The target, a post-transcriptional regulator from Priestia koreensis (possibly one domain of it): MPMYEEDYKRLLPVIQSKVEEFKLFGYGHVEFEEIWSFLCNKKWKKEKAVPPLYQAVNDVLSTKISDVMNYMTMESFKSSASTKMSDLGDLSDLFS

The starting design, an 81-residue minibinder: MKKLSEKDIVKLYKIIINQLLIVLNQLIQEKGPDKKDVKGLFNIIINVLKKGIKELKDDPKMKKTLKKEKKVIKKKLKKVD

Modelled complex:
């Protein structure tokens, strides 16, 4: 059973609004699943649960592109540390 | 990074408010919805409307629309009690 499936369904419209926000700012490559992963694995990690709906909605609305991008970068580093560090250089070239 | 135009800001507020109203409507259609969640969502929508009114300096039509919606939402929130 996927973790937080009912909360995922309830939050779907507001997470989609965040996807559209990032798209307007030029970050169309940040997808719904990346935002959801950030919320579950970073934002709500210590809580071990999705907060009450109104608080979860606030957390989605307050999510910044930098928060998600930093999270995605750190997840890439964890994968590289278990496999190779060479992937780190590729990310640097994209931001040159 | 990229600054949003006034047109893009209007579009963003329309999207956010519409999606928040979808979440609220789904919640109030449930049997016995959590009153704290209902009130919290109403307050979130009111705060988004307030922010839009402040940010949309060069669009008096949209500003007027947001003020109207805020008044309606505030009235509905009072009835939740």
């Amino acid at each position: 059973m996927p973790m937080y499936e009912e909360d995922y369904k309830r939050l779907l419209p507001v997470i989609q609004s965040k996807v559209e926000e990032f798209k307007l700012f030029g970050y169309g490559h940040v997808e719904f699943e990346e935002i959801w992963s950030f919320l579950c694995n970073k934002k709500w990690k210590k809580e071990k649960a999705v907060p009450p709906l109104y608080q979860a909605v606030n957390d989605v609305l307050s999510t910044k592109i930098s928060d998600v991008m930093n999270y995605m970068t750190m997840e890439s580093f964890k994968s590289s540390a278990s496999t190779k560090m060479s992937d780190l250089g590729d990310l640097s070239d994209l931001f040159s | 990074m990229k600054k949003l135009s006034e047109k893009d800001i209007v579009k963003l507020y329309k999207i956010i408010i519409n999606q928040l109203l979808i979440v609220l409507n789904q919640l109030i259609q449930e049997k016995g919805p959590d009153k704290k969640d209902v009130k919290g969502l109403f307050n979130i929508i009111i705060n988004v409307l307030k922010k839009g009114i402040k940010e949309l300096k060069d669009d008096p039509k949209m500003k007027k629309t947001l003020k109207k919606e805020k008044k309606v939402i505030k009235k509905k929130l009072k009835k939740v009690d």

The site on the target was mostly helical. One stretch ran from Arg10 through Pro13, Val14, Ser17, Glu20 and Glu21 to Leu24 and Phe25, followed by Tyr27 in a loop. Another began at the loop residue Pro52 and continued through Leu53, Tyr54, Val57, Asn58, Leu61 and Ile65.

Nothing here was measured in a lab: a prediction model computed the structures, and its rating of each interface decided the outcomes. Each variant was made from the reference, meaning the best design up to that point.

The first variant was L41V/I44L, in the binder's second helix. Leu41 had rested on the target's Val57, and Ile44 on the target's Tyr54, Val57 and Asn58. It ranked far worse, and the model could not place the binder with confidence. Both replacements were hydrophobic, so side-chain shape probably mattered at one or both positions.

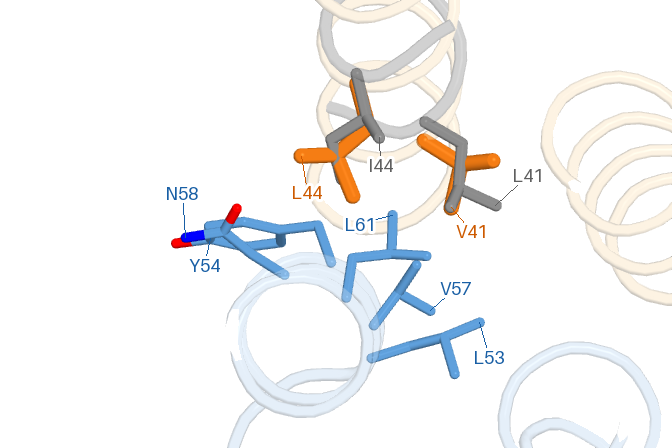
L41V/I44L near the target's Tyr54, Val57 and Asn58, with old side chains in gray, new ones in orange and target residues in blue. The close-ups each come from a single predicted structure, whose polar contacts are dashed; the discussion ignores those that don't recur across predictions.

I22L/Q26L changed the binder's first helix, where Ile22 lay against the target's Pro13 and Gln26 grazed the target's Arg10 and Pro13. The predicted effect was positive, and both edits entered the reference. Leu22 kept the proline contact, Leu26 had no lasting partner on the target, and the binder's Asp8 now met the target's Leu24. Leucine favors helices and may have steadied this one, though neither edit can be credited alone.

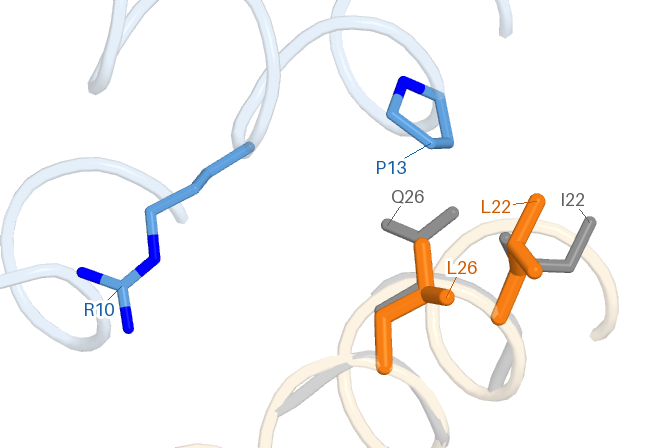
I22L/Q26L beside the target's Arg10 and Pro13.

L41S/I44V replaced the two binder side chains that shared the target's Val57. This variant ranked far worse and had no reliable bound arrangement. Serine is small and polar, and valine is a carbon shorter than isoleucine, so the pair probably covered too little of the hydrophobic surface.

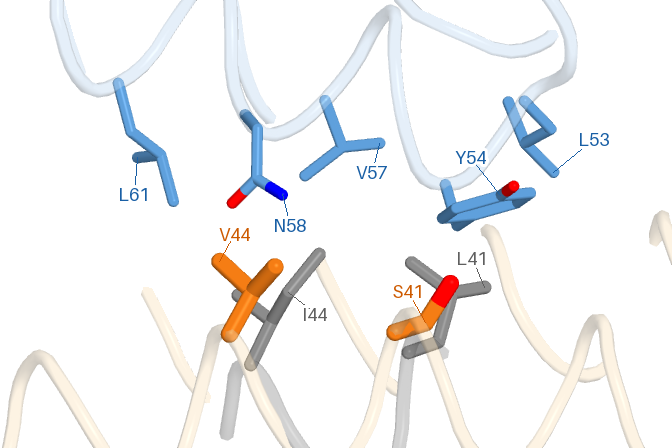
L41S/I44V laid onto the reference pose, with the target's Leu53, Tyr54, Val57 and Asn58.

In D37F/I44Y, two binder positions became aromatic. Asp37 had hydrogen-bonded to the backbone of the target's Leu53 and Tyr54, while Ile44 leaned on the target's Tyr54, Val57 and Asn58. The predicted effect was strongly negative, leaving the binder's placement uncertain. A phenylalanine side chain cannot make those hydrogen bonds, and tyrosine may have been too bulky at 44.

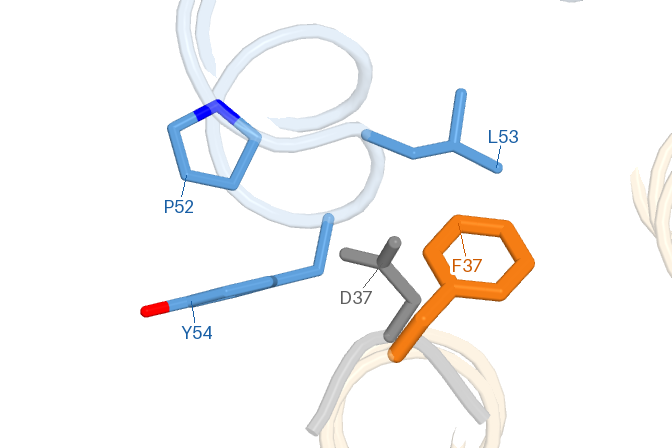
D37F laid onto the reference pose, near the target's Pro52, Leu53 and Tyr54.

Next came I16L/L41F. The binder's Ile16 had only brushed the target's Ser17 and Leu61, whereas Leu41 sat against the target's Val57. The pair ranked far worse, and no convincing complex emerged. A rigid ring may not fit where leucine did, although the edit at 16 could also have contributed.

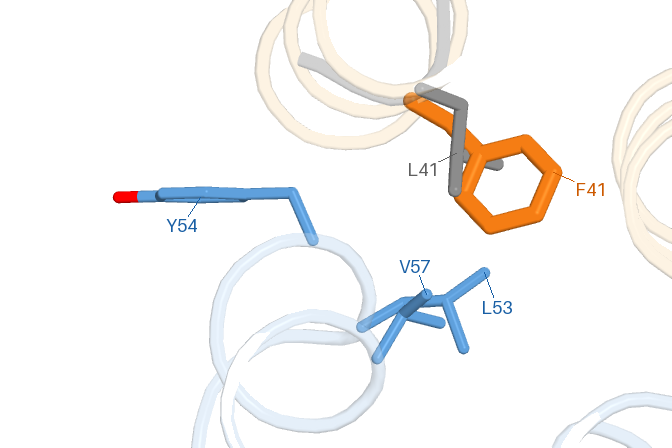
L41F with the target's Leu53, Tyr54 and Val57.

M1Q/Q19V altered the binder's Met1, then touching the target's Phe25 and Ile65, and its Gln19, which lay across the target's Pro13 and Ser17. The predicted effect was negative. Gln1 only skimmed the target's Tyr27 and Ile65, and Val19 met the target's Pro13 and Val14. The binder's Ile16 gained the target's Leu61, but its Val23 lost the proline. Losing methionine's hydrophobic contacts, or shifting the helix with a branched residue, could explain the drop.

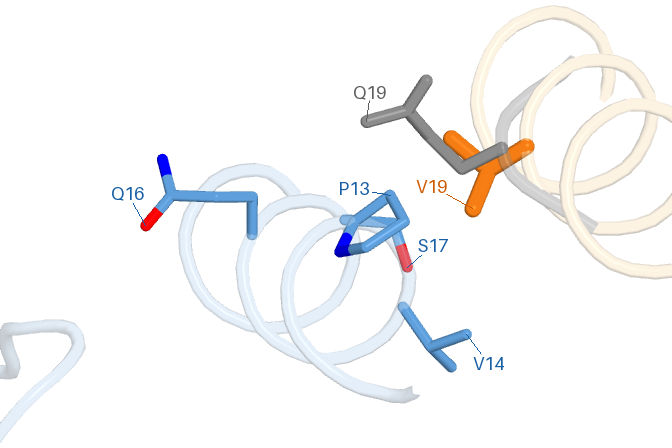
Q19V among the target's Pro13, Val14, Gln16 and Ser17.

I15M/L41N edited two binder helices at once. Ile15 had contacted the target's Ser17 and Glu20, and Leu41 the target's Val57. The variant ranked far worse. Met15 kept the same partners, but Asn41 made only glancing contact with the target's Leu53, Tyr54 and Val57, and the binder's Asp8 left the target's Leu24. A polar amide facing a hydrophobic patch seemed the likelier cause.

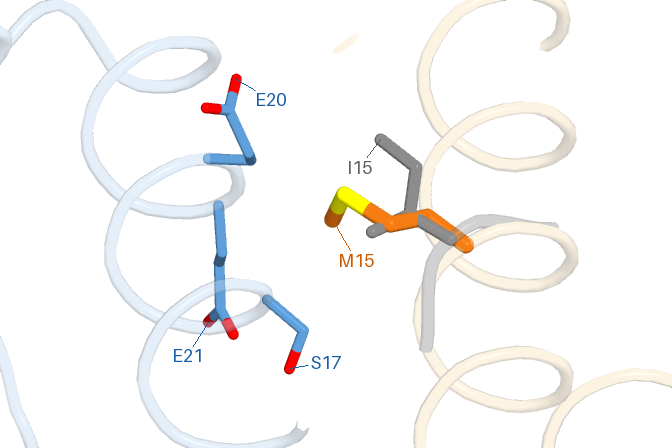
I15M beside the target's Ser17, Glu20 and Glu21.

Before L12K/Q19I, the binder's Leu12 lay against the target's Glu21 and Leu24, and its Gln19 against the target's Pro13 and Ser17. The predicted effect was large and negative. Lys12 kept the glutamate contact but lost the leucine, and Ile19 added the target's Val14. The binder's Ile16 reached the target's Leu61, while its Leu22 and Val23 both came off the proline. The resemblance to Q19V suggested that branching near the backbone at 19 disturbed the helix's seating, perhaps compounded by lost hydrophobic contact at 12.

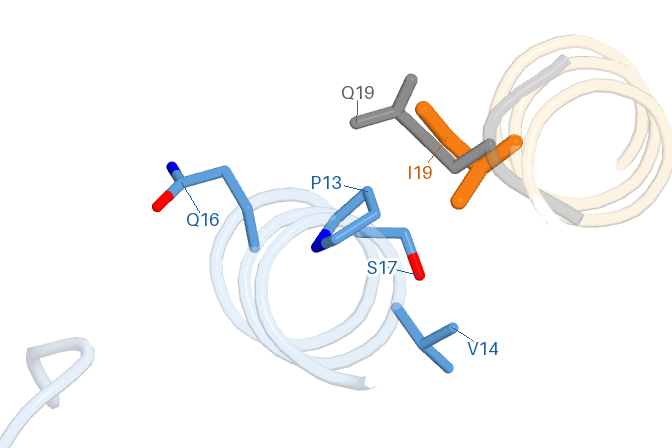
Q19I with the target's Pro13, Val14, Gln16 and Ser17.

Q19L/L27A changed the same glutamine along with the binder's Leu27, which had rested on the target's Leu53. It ranked far worse. Leu19 preserved the contacts with the target's Pro13 and Ser17, whereas Ala27 hardly reached Leu53. That pointed to the shortened side chain at 27, without clearing the edit at 19.

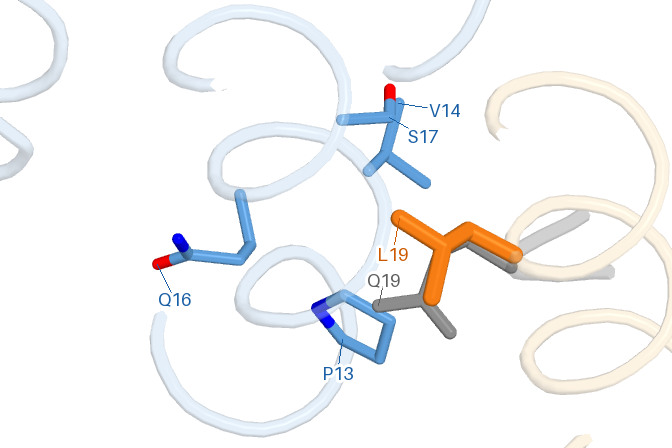
Q19L near the target's Pro13, Val14, Gln16 and Ser17.

D8E/K51R kept the charge at both binder positions. Asp8 had been in contact with the target's Leu24, and Lys51 had no consistent target partner. The variant ranked better and became the reference. Glu8 only grazed that leucine and Arg51 stayed clear of the target, but the binder's Met1 gained the target's Tyr27. Glutamate suits a helix better than aspartate, which may have helped; the contacts at the edited positions did not explain the gain.

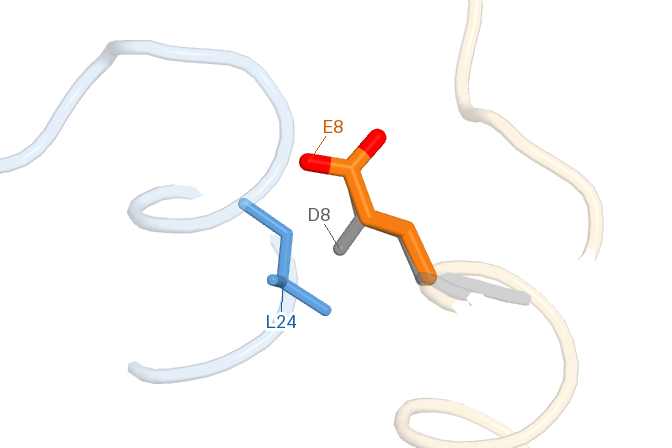
D8E beside the target's Leu24.

K11V/E30Q removed two binder charges. Lys11 had lightly touched the target's Leu24, and Glu30 had formed a salt bridge with the target's Arg10. The predicted effect was strongly negative. Val11 remained a marginal contact, Gln30 merely brushed the arginine, and the binder's Met1 lost the target's Tyr27. Glutamine has nearly the shape of glutamate without its charge, so the missing ion pair was a plausible cause.

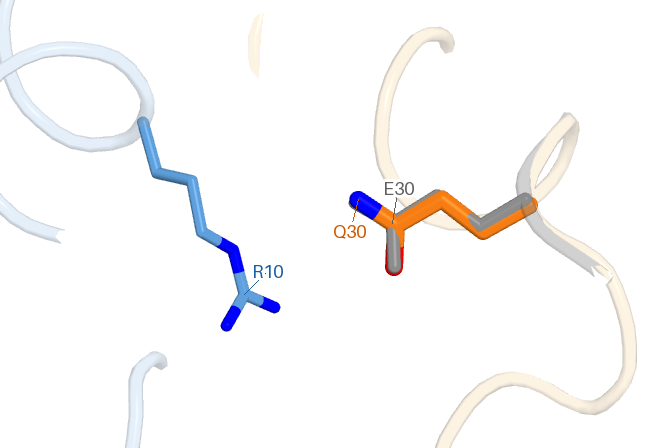
E30Q and the target's Arg10.

E30Q/E55Q paired the same edit of the salt-bridging glutamate with one at the binder's Glu55, which had no regular contact with the target. This ranked worse. Neither glutamine held on to the target, and Met1 again lost the target's Tyr27. Two losses sharing E30Q supported a role for the salt bridge, while their different sizes suggested that the accompanying edits mattered too.

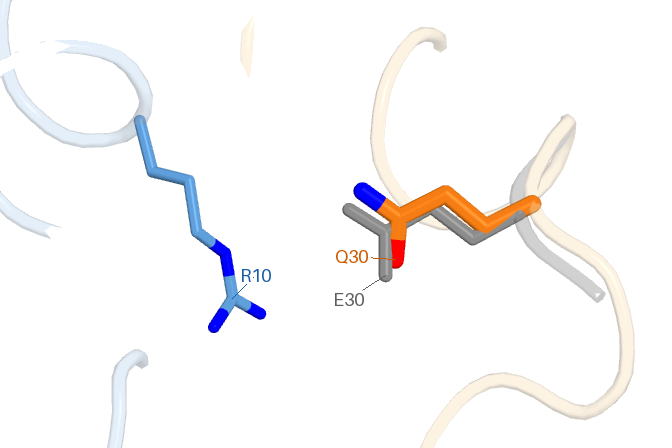
E30Q shown with the target's Arg10.

K11V/L41S combined a binder position that skimmed the target's Leu24 with one seated on the target's Val57. The result ranked far worse, with no dependable placement of the binder. Serine probably could not replace leucine's hydrophobic contact, though K11V had also appeared in an earlier large loss.

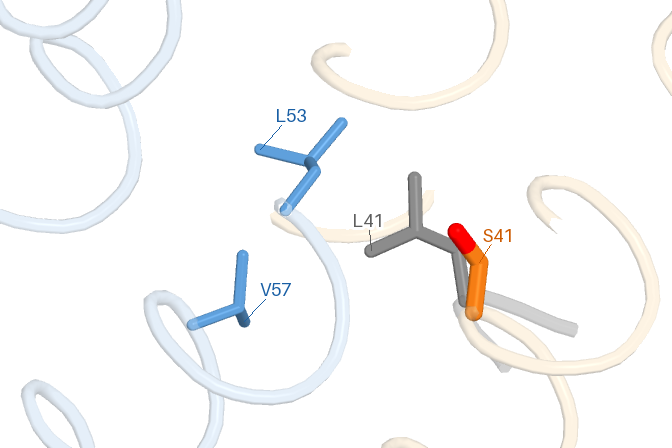
L41S near the target's Leu53 and Val57.

In E30Q/L41S, the edits fell on the binder's partners for the target's Arg10 and Val57. The predicted effect was again large and negative, and the model did not settle on a bound structure. Giving up both a charge pair and a hydrophobic contact was the likely reason.

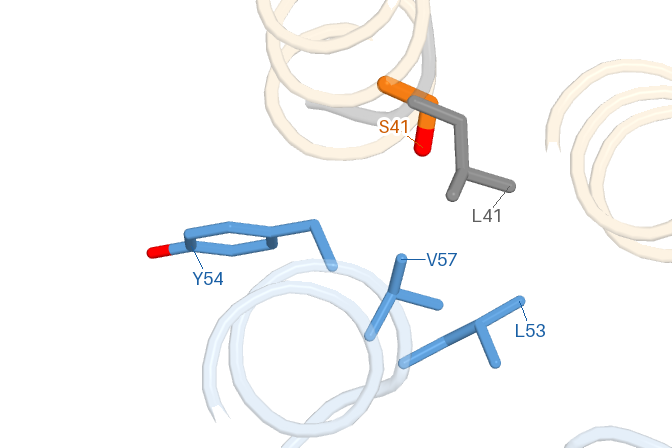
L41S with the target's Leu53, Tyr54 and Val57.

N25M/T65H involved Asn25 in the binder's first helix and Thr65 in its third, neither in sustained contact with the target. It ranked far worse, and the predicted complex was unreliable. The interface contacts offered no explanation. One or both edits may have disturbed the binder's own fold.

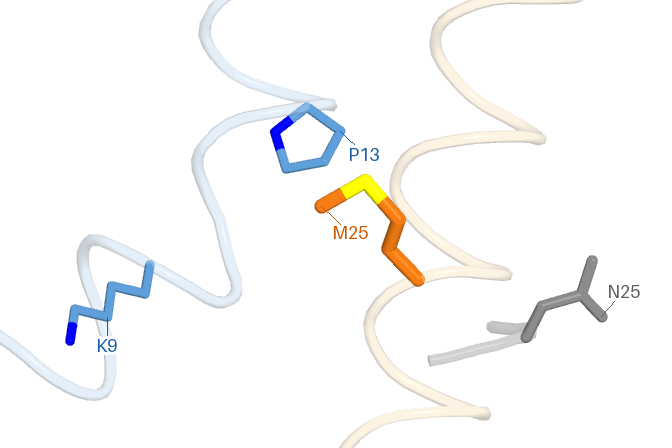
N25M laid onto the reference pose, with the target's Lys9 and Pro13.

L27M/G40I changed the binder's Leu27, which lay on the target's Leu53, and its Gly40, which just reached the target's Tyr54. A strongly negative predicted effect followed, with the binder's position left in doubt. Glycine may have allowed a close approach that isoleucine blocked, or the more flexible methionine may have fitted less well at 27.

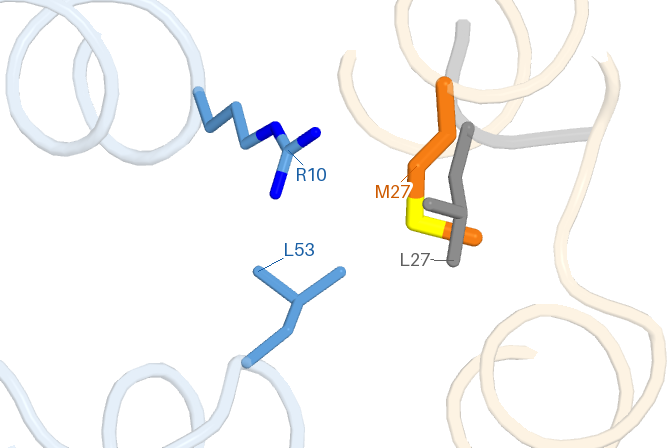
L27M beside the target's Arg10 and Leu53.

L41S/E55Q replaced the binder's leucine over the target's Val57 and a binder glutamate outside the interface. The variant ranked far worse and yielded no trustworthy complex. Its resemblance to the other L41S variants made the serine the main suspect.

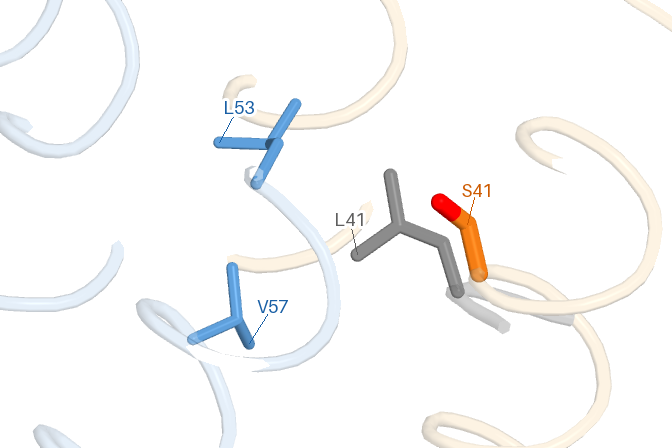
L41S laid onto the reference pose, near the target's Leu53 and Val57.

L41S/I44V then recurred, this time on the reference carrying D8E/K51R, where Leu41 and Ile44 still covered the target's Val57 and its neighbors. As before, the predicted effect was strongly negative and the binder could not be placed reliably. The gain made elsewhere apparently could not compensate for smaller side chains here.

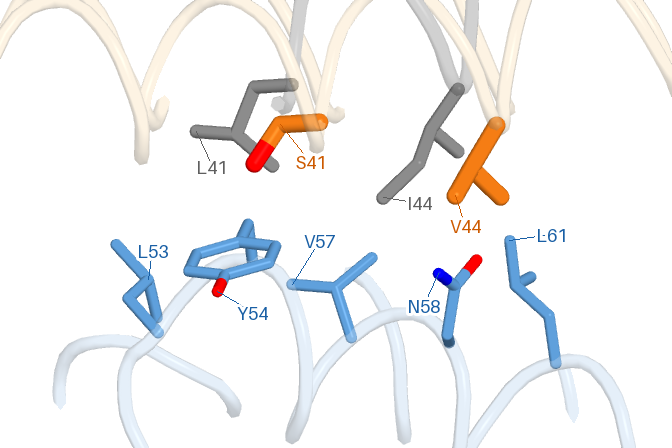
L41S/I44V overlaid on the reference pose, with the target's Tyr54, Val57, Asn58 and Leu61.

Q29K/I44T changed the binder's Gln29, which had no stable target contact, and its Ile44, which spanned the target's Tyr54, Val57 and Asn58. It ranked worse. Lys29 found no lasting partner, Thr44 traded that packing for a hydrogen bond to the target's Asn58, and the binder's Met1 lost the target's Tyr27. The new bond probably did not repay the hydrophobic contact given up.

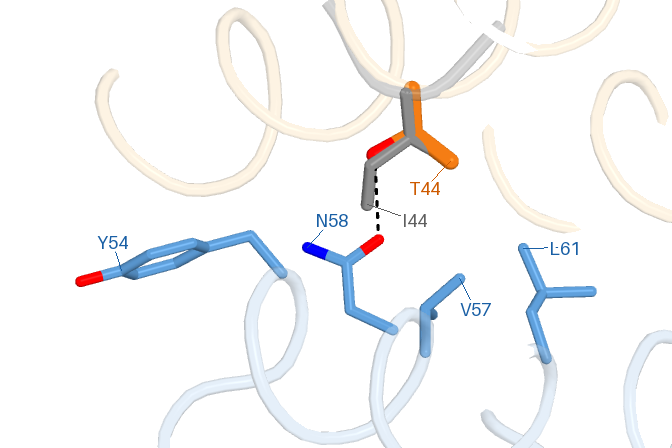
I44T among the target's Tyr54, Val57, Asn58 and Leu61.

The best design overall carried D8E/I22L/Q26L/K51R, ranked better than the start and had a confidently predicted interface. Its sequence: MKKLSEKEIVKLYKIIINQLLLVLNLLIQEKGPDKKDVKGLFNIIINVLKRGIKELKDDPKMKKTLKKEKKVIKKKLKKVD

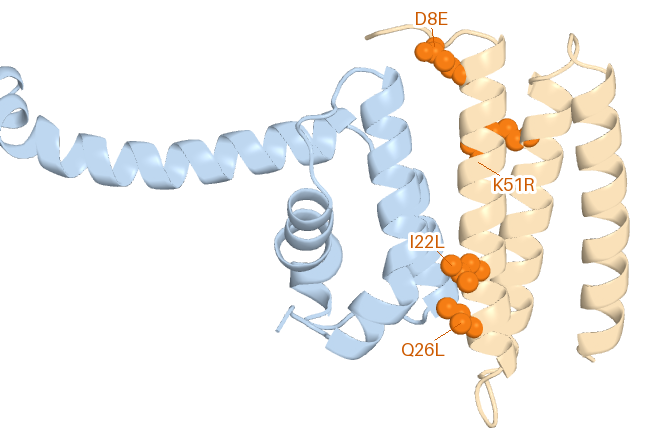
The whole final complex, with the target in pale blue, the binder in pale orange and the side chains that differ from the start as orange spheres.

For this target, the predictions favored closely fitted aliphatic side chains over its Leu53, Tyr54 and Val57, supplied by the binder's Leu27, Leu41 and Ile44. The case was strongest for Leu41: every variant with valine, serine, asparagine or phenylalanine there ranked far worse, though each carried a second edit. Two acidic binder residues complemented this patch, Glu30 pairing with the target's Arg10 and Asp37 hydrogen-bonding to the backbone of the target's Leu53 and Tyr54.

Along the first helix, the favored binder set Gln19 and the hydrophobic Leu22 and Val23 around the target's Pro13. Its Leu20 covered the target's Leu61, its Ile15 the target's Ser17 and Glu20, and its Leu12 the target's Glu21 and Leu24. The binder's Met1, Lys2 and Leu4 gathered around the target's Phe25, with Lys2 also hydrogen-bonding to the backbone of the target's Leu24.

The predictions argued against small, polar or aromatic replacements at binder positions 41 and 44, against neutralizing Glu30, and against aliphatic substitutes for Gln19. Both gains came from edits that left the main contacts in place and may have suited the helices, but even positions away from the interface could not be assumed free to change.